Designing a minibinder against a Corynebacterium YbjN domain-containing protein

The surface that the binder covers on this Corynebacterium YbjN domain-containing protein is built mostly from helices, with contributions from loops and a strand. It mixes nonpolar side chains with polar and charged ones, several of them acidic.

Target sequence: MPQSPTAHDPNDIQEFNLDAVAGILQDEKLDYRIDEHDGEKVIRTGFINAAISFILLDGSLTMEAMWRGAPSTDAAAQVLAATNEWNLTQFAPTIRFFELNEGTLAINALRHVVVSAGMSHNQVGSYVMSSIESAVQCFEWLEQQFPDLVTWKDEHHDH

Starting binder, a helical design of 89 residues: MEKEIKKELDELADEAVKLVRKIDKEGKKDPGIKNFLKIMSSAKSLNAAESVLIFQIKLGQMSYSGWGDYPEFKEILKKKYELRKRLKS

The predicted pose of the binder on its target:
Amino acid sequence: MPQSPTAHDPNDIQEFNLDAVAGILQDEKLDYRIDEHDGEKVIRTGFINAAISFILLDGSLTMEAMWRGAPSTDAAAQVLAATNEWNLTQFAPTIRFFELNEGTLAINALRHVVVSAGMSHNQVGSYVMSSIESAVQCFEWLEQQFPDLVTWKDEHHDH
Amino acid sequence: MEKEIKKELDELADEAVKLVRKIDKEGKKDPGIKNFLKIMSSAKSLNAAESVLIFQIKLGQMSYSGWGDYPEFKEILKKKYELRKRLKS
């Protein structure tokens, strides 16, 4: 059977829509789902330590990753110090923390890119994969800072 | 089995490093090579699940940076995917 030809130049700039992100995730064989929030499409994917969303709003594509660890508000000083250290020493992602509910903090990672002028297939792929890479690396670093919060790596292991 | 897959992932990382250095002999063609080398080296200290994920993400990112046009690089991507499938099964 003949090989499928390349549809078009992967470096050709095209108008951006969020389905391009889903296309990259599908090509990389990463699990994802398409959700809606307040009428806006959201692409969600996840890893054992991270819930990741891609959101298009006002010409900006945002990756937002939520770390699975949930520090106590009693650890706020340590969380502040860790998040400051990361943000001061790393180009991406930017991380922040906030109170998720009473007594519990959340840490998330953010990365933005302006897409109003369009993107090529390769630009979308590079953004999606580098954003995921940076979030995963950041959260692995957090797990080194807060090892007592990492309860999920032992869920399937006998001791 | 996980130890076998991890050994194969480390071997694939070595294969990928050799290929990338061969293609980019002068180093000046792709400013991302230093990051690639760092990540491939760091993956060797990770367990199989972490290593395959980092490998998949980094090699995937490189495929969108022009490396996807090289047939030998495509073969490395295919091998990485097969190892990931074995790990998940």

At the start, the binder's third helix supplies most of the interface, lying against target residues that include Glu28, Phe47, Met129 and Ile132, while its fourth helix reaches target Lys29. All structures and effects described here come from computation, and none from experiment. Each trial makes one edit to the current lead, the best design so far, and is judged against it.

Problem 1. How does p.Arg84Gln, in the binder's fourth helix, compare with the starting design?

Solution. The calculation disfavors it. Arg84 donates a hydrogen bond to the backbone of target Lys29, which the shorter, neutral glutamine may not reach. The variant cannot be placed reliably on the target, so its contacts are unknown.

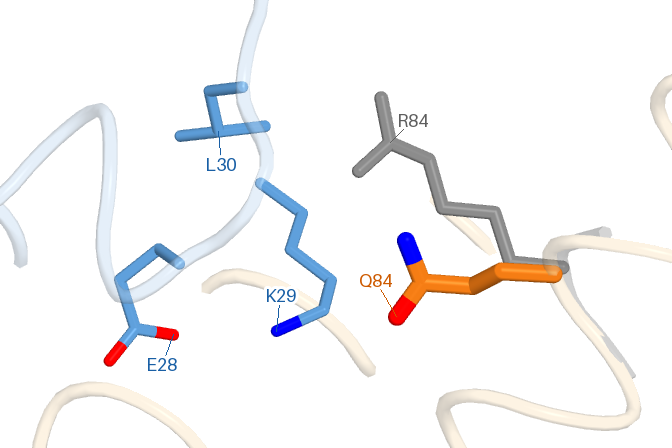
The p.Arg84Gln variant is laid onto the earlier design's pose, with the old side chain gray, the new one orange, and target Glu28, Lys29 and Leu30 blue. The close-ups each come from a single predicted structure, whose polar contacts are dashed; some don't hold up in repeat predictions, and the text doesn't count them.

Problem 2. What does p.Arg84Lys do at the same position?

Solution. This edit is also disfavored, and its pose is uncertain. Lysine keeps the positive charge, which suggests that arginine's reach or its flat guanidinium group matters for meeting the backbone of target Lys29.

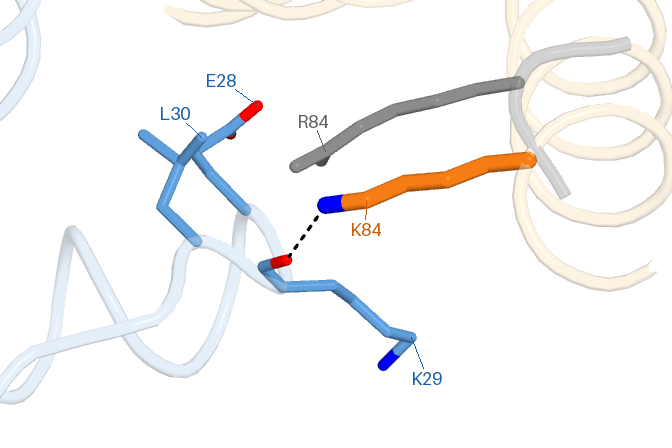
The edit p.Arg84Lys is shown with target Glu28, Lys29 and Leu30.

Problem 3. What follows from p.Leu46Lys, in a binder loop?

Solution. The edit is strongly favored by the calculation, and the variant becomes the current lead. Leu46 has no lasting contact with the target, whereas Lys46 forms a salt bridge with target Glu140. A positive side chain probably suits this acidic neighborhood better than an unengaged nonpolar one.

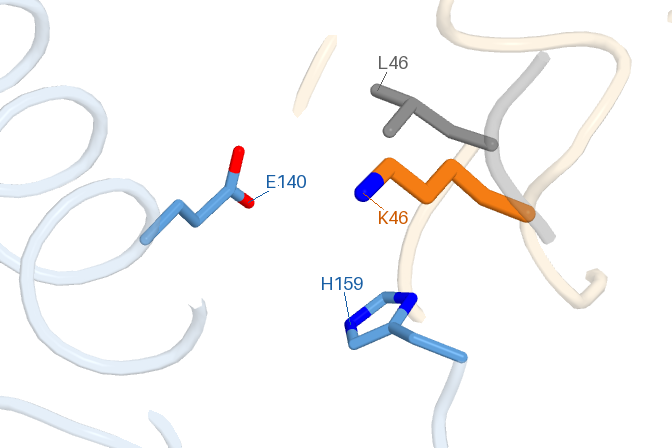
The edit p.Leu46Lys is shown with target Glu140 and His159.

Problem 4. How does the binder fare with p.Ile39Arg in its second helix?

Solution. The variant is disfavored. Ile39 rests against target Glu133. Arginine keeps that contact and adds a salt bridge, and binder Lys58 also comes to pack against Glu133. Two positive side chains may be crowding one carboxylate, but the contacts alone do not explain the loss.

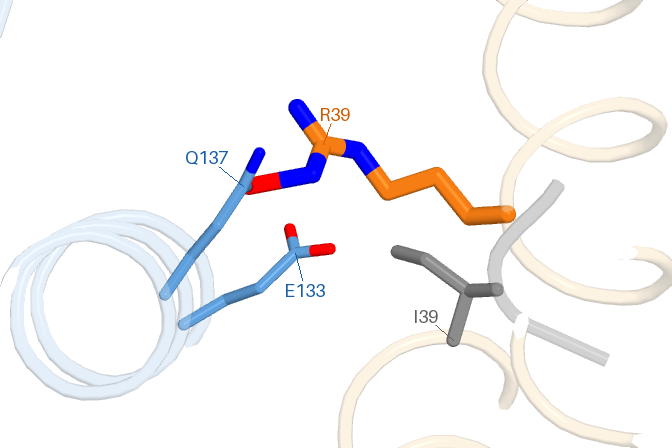
The edit p.Ile39Arg appears beside target Glu133 and Gln137.

Problem 5. What is the effect of p.Asn35Leu, also in the second helix?

Solution. The calculation strongly disfavors it. Asn35 only grazes target Glu133 and Gln137, yet with leucine there is no dependable model of the complex. A side chain unable to form hydrogen bonds is plausibly a poor neighbor for these polar groups.

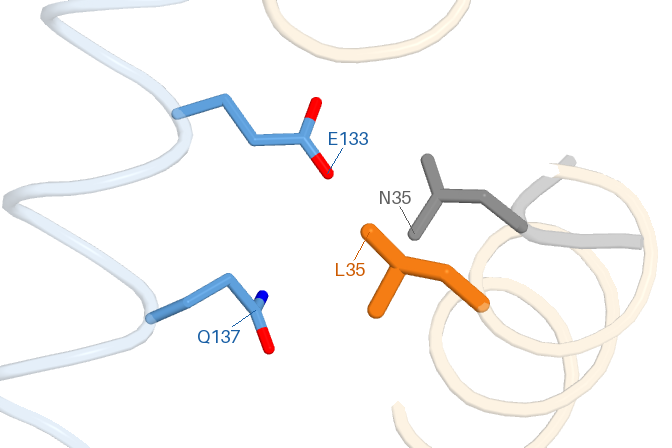
The edit p.Asn35Leu appears beside target Glu133 and Gln137.

Problem 6. Where does p.Lys58Ala, in the third helix, leave the design?

Solution. It is strongly disfavored. Lys58 forms a salt bridge with target Glu133, and alanine has neither the charge nor the length to replace it. Losing that pairing is the likely cause, although the variant's placement is unresolved.

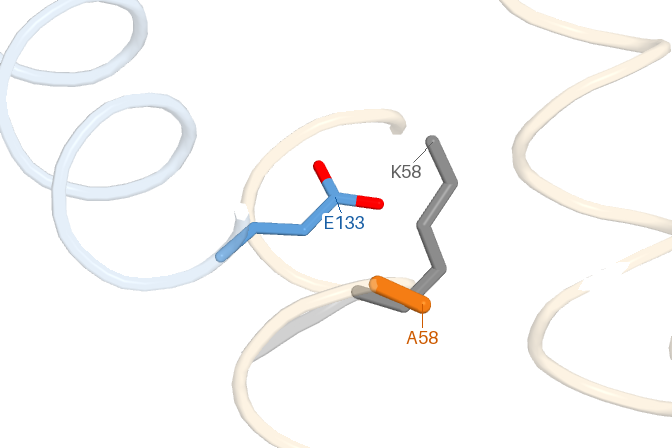
The edit p.Lys58Ala is drawn with target Glu133.

Problem 7. What happens with p.Tyr81Glu in the fourth helix?

Solution. The calculation strongly favors it, and Glu81 joins Lys46 in the current lead. Tyr81 lies against target Lys29, while glutamate only brushes it. The hydrogen bonding nearby also shifts: binder Gln56 gains a bond to the Lys29 backbone as binder Arg84 loses its own. The benefit may come from this rearrangement, or from having a negative charge near the target lysine even without a salt bridge.

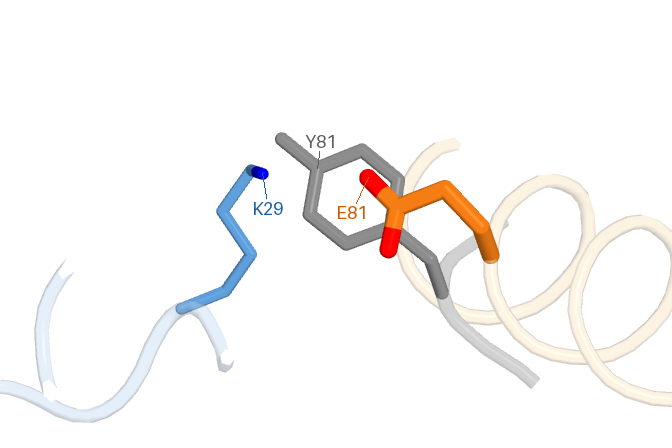
The edit p.Tyr81Glu is drawn with target Lys29.

Problem 8. How does p.Asn35Thr, in the second helix, compare with the current lead?

Solution. It is neither favored nor disfavored to any clear degree, so Asn35 stays. In the current lead, Asn35 now forms hydrogen bonds with target Glu133 and Gln137, whereas threonine makes only glancing contact with Glu133. Taken with the leucine result, this suggests that being small and polar matters more here than those particular bonds.

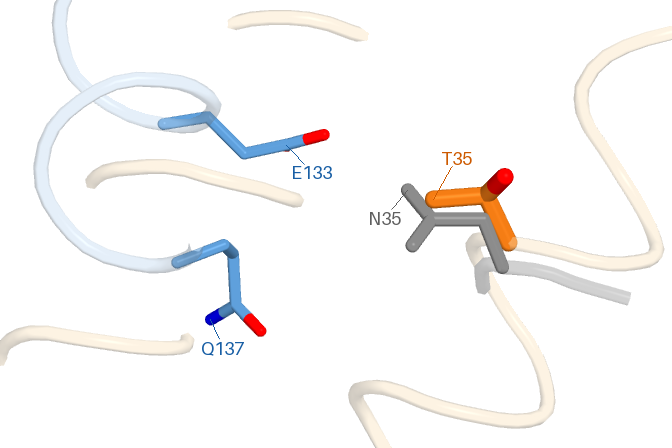
The edit p.Asn35Thr is shown with target Glu133 and Gln137.

Problem 9. What comes of p.Lys80Ala in the fourth helix?

Solution. The edit is strongly disfavored by the calculation. Neither lysine nor alanine touches the target consistently, so the contacts leave this result unexplained.

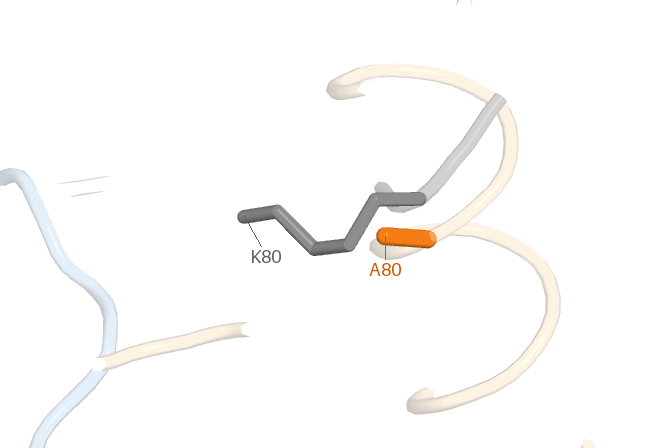
The edit p.Lys80Ala is shown with no target residue near enough to draw.

Problem 10. With Glu81 now in the binder, how does p.Lys58Ala fare?

Solution. Once again it is strongly disfavored. This time the variant can be placed: the salt bridge from Lys58 to target Glu133 is gone, and alanine makes no stable contact in its stead. The same outcome in two backgrounds supports the importance of this charge pair.

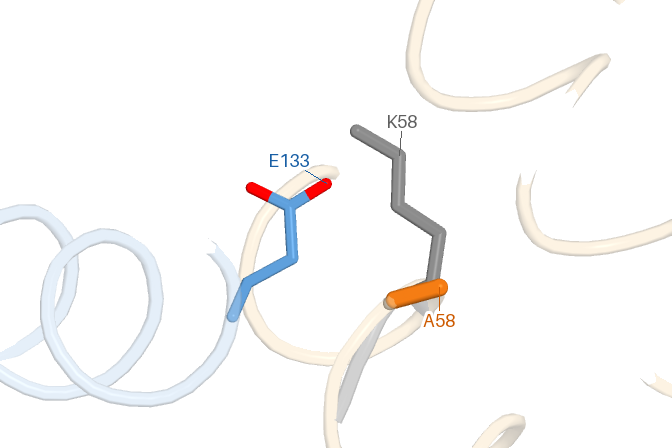
The edit p.Lys58Ala appears beside target Glu133.

Problem 11. What does p.Tyr64Ala do in the third helix?

Solution. The calculation disfavors it by a wide margin. Tyr64 nestles among target Ile24, Glu28, His121, Asn122, Gly125, Ser126 and Met129, and forms a hydrogen bond with Glu28. The alanine variant has no trustworthy pose, presumably because a methyl group cannot fill the space that the aromatic ring occupies against the target helices.

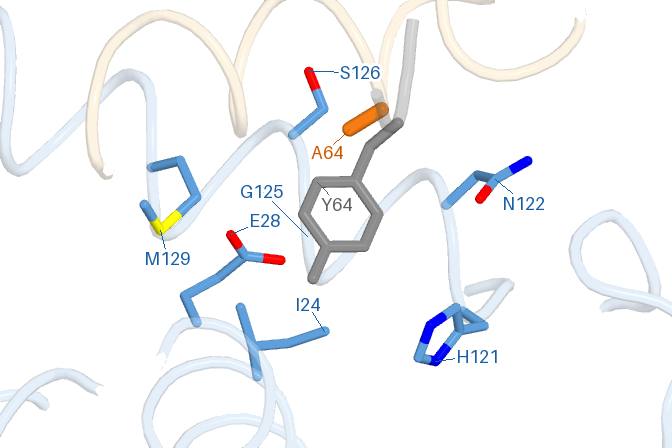
The p.Tyr64Ala variant is laid onto the earlier design's pose, among target Ile24, Glu28, His121, Asn122, Gly125, Ser126 and Met129.

Problem 12. How does the design respond to p.Ser63Asp, one position earlier in that helix?

Solution. The edit is strongly disfavored. Ser63 makes only faint contact with target Glu28, and aspartate brings a negative charge close to that carboxylate, so repulsion is the likely explanation. Elsewhere, binder Ile57 gains contact with target Met129, while binder Ile39 loses contact with target Glu133.

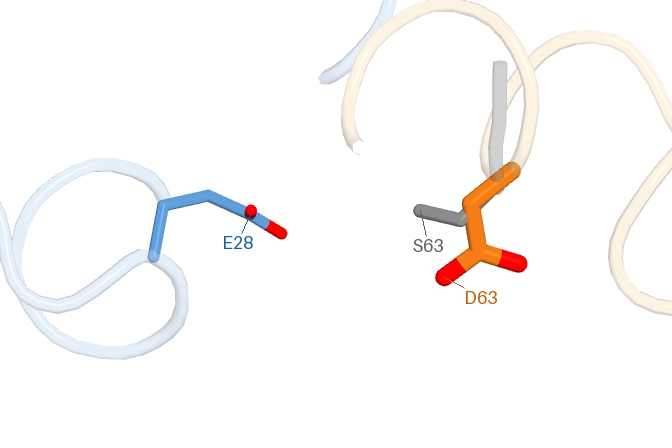
The edit p.Ser63Asp is drawn with target Glu28.

Problem 13. What is the result of p.Lys58His in the third helix?

Solution. The calculation strongly disfavors it. Histidine lies against target Glu133 but does not reproduce lysine's salt bridge, and binder Ile39 no longer packs against that glutamate. Histidine is shorter and mostly uncharged at neutral pH, so this result, like those for alanine, points to a need for a positive charge with enough reach.

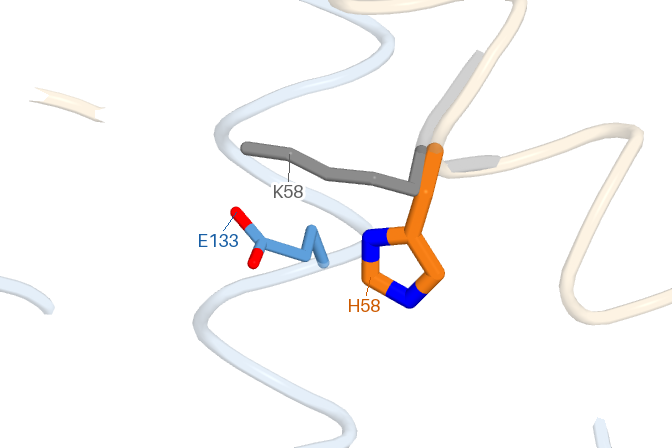
The edit p.Lys58His is shown with target Glu133.

Problem 14. How does p.Arg84Gln fare now that the binder carries Lys46 and Glu81?

Solution. It is strongly disfavored in this setting. Arg84 no longer bonds to the backbone of target Lys29 but still leans against that residue, whereas glutamine keeps no regular contact with the target. Arginine's value therefore seems to extend beyond the original hydrogen bond.

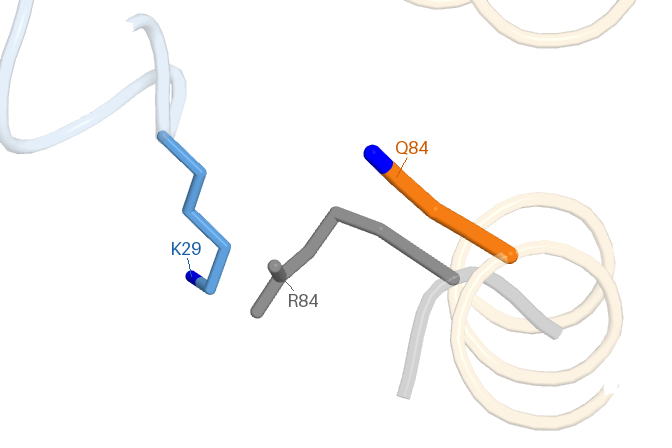
The edit p.Arg84Gln appears beside target Lys29.

Problem 15. What follows from p.Gln56Glu in the third helix?

Solution. The edit is heavily disfavored by the calculation. Gln56 forms hydrogen bonds with the backbone of target Glu28 and Lys29 and sits against Leu30. Glutamate has nearly the same shape, but it cannot donate to backbone carbonyls and would bring a negative charge toward Glu28. Either could explain the result, though the variant's pose is too uncertain to tell.

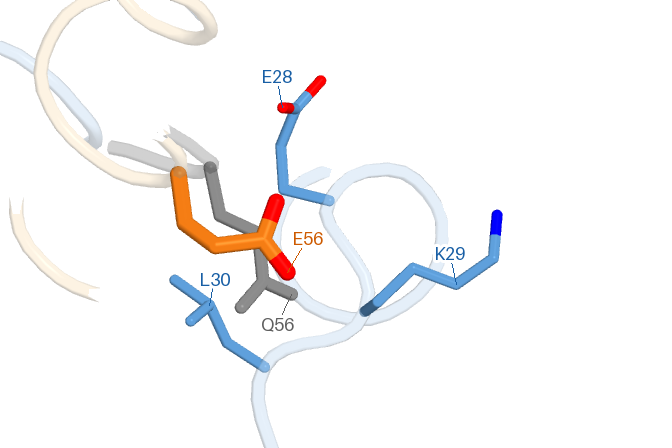
The edit p.Gln56Glu is drawn with target Glu28, Lys29 and Leu30.

The best design overall is p.Leu46Lys/p.Tyr81Glu. The calculation strongly favors it over the start, and its interface is predicted with confidence.

Final sequence: MEKEIKKELDELADEAVKLVRKIDKEGKKDPGIKNFLKIMSSAKSKNAAESVLIFQIKLGQMSYSGWGDYPEFKEILKKKEELRKRLKS

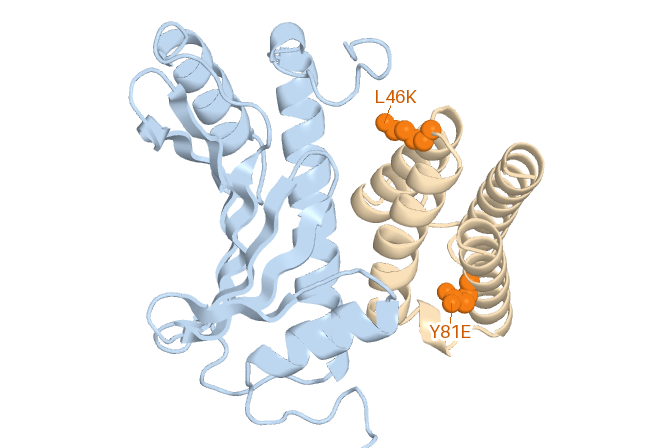
The whole final complex is shown with the target pale blue, the binder pale orange and the side chains of p.Leu46Lys/p.Tyr81Glu as orange spheres.

The predictions favor an interface carried by the binder's third helix. A large aromatic side chain, Tyr64, fills the site by target Glu28 and Met129, and a neutral amide, Gln56, bonds to the backbone of target Glu28 and Lys29. A long positive side chain, Lys58, pairs with target Glu133. Binder Leu53 and Ile57 cover target Phe47, and binder Gln61 meets target Met129 and Ser130, although no trial tests these three positions.

Around this core, the predictions favor a binder with a small polar residue at 35, isoleucine over arginine at 39, lysine over alanine at 80, glutamate over tyrosine at 81, and arginine at 84. Lysine is preferred to leucine at 46, but its role is unsettled: in the final model it lies near the like charge of target Lys153, without the earlier salt bridge to Glu140.

The changes to avoid in the binder, according to the predictions, are acidic side chains at 56 or 63 near target Glu28, leucine at 35, removal of the ring at 64, and loss of the positive charge at 58.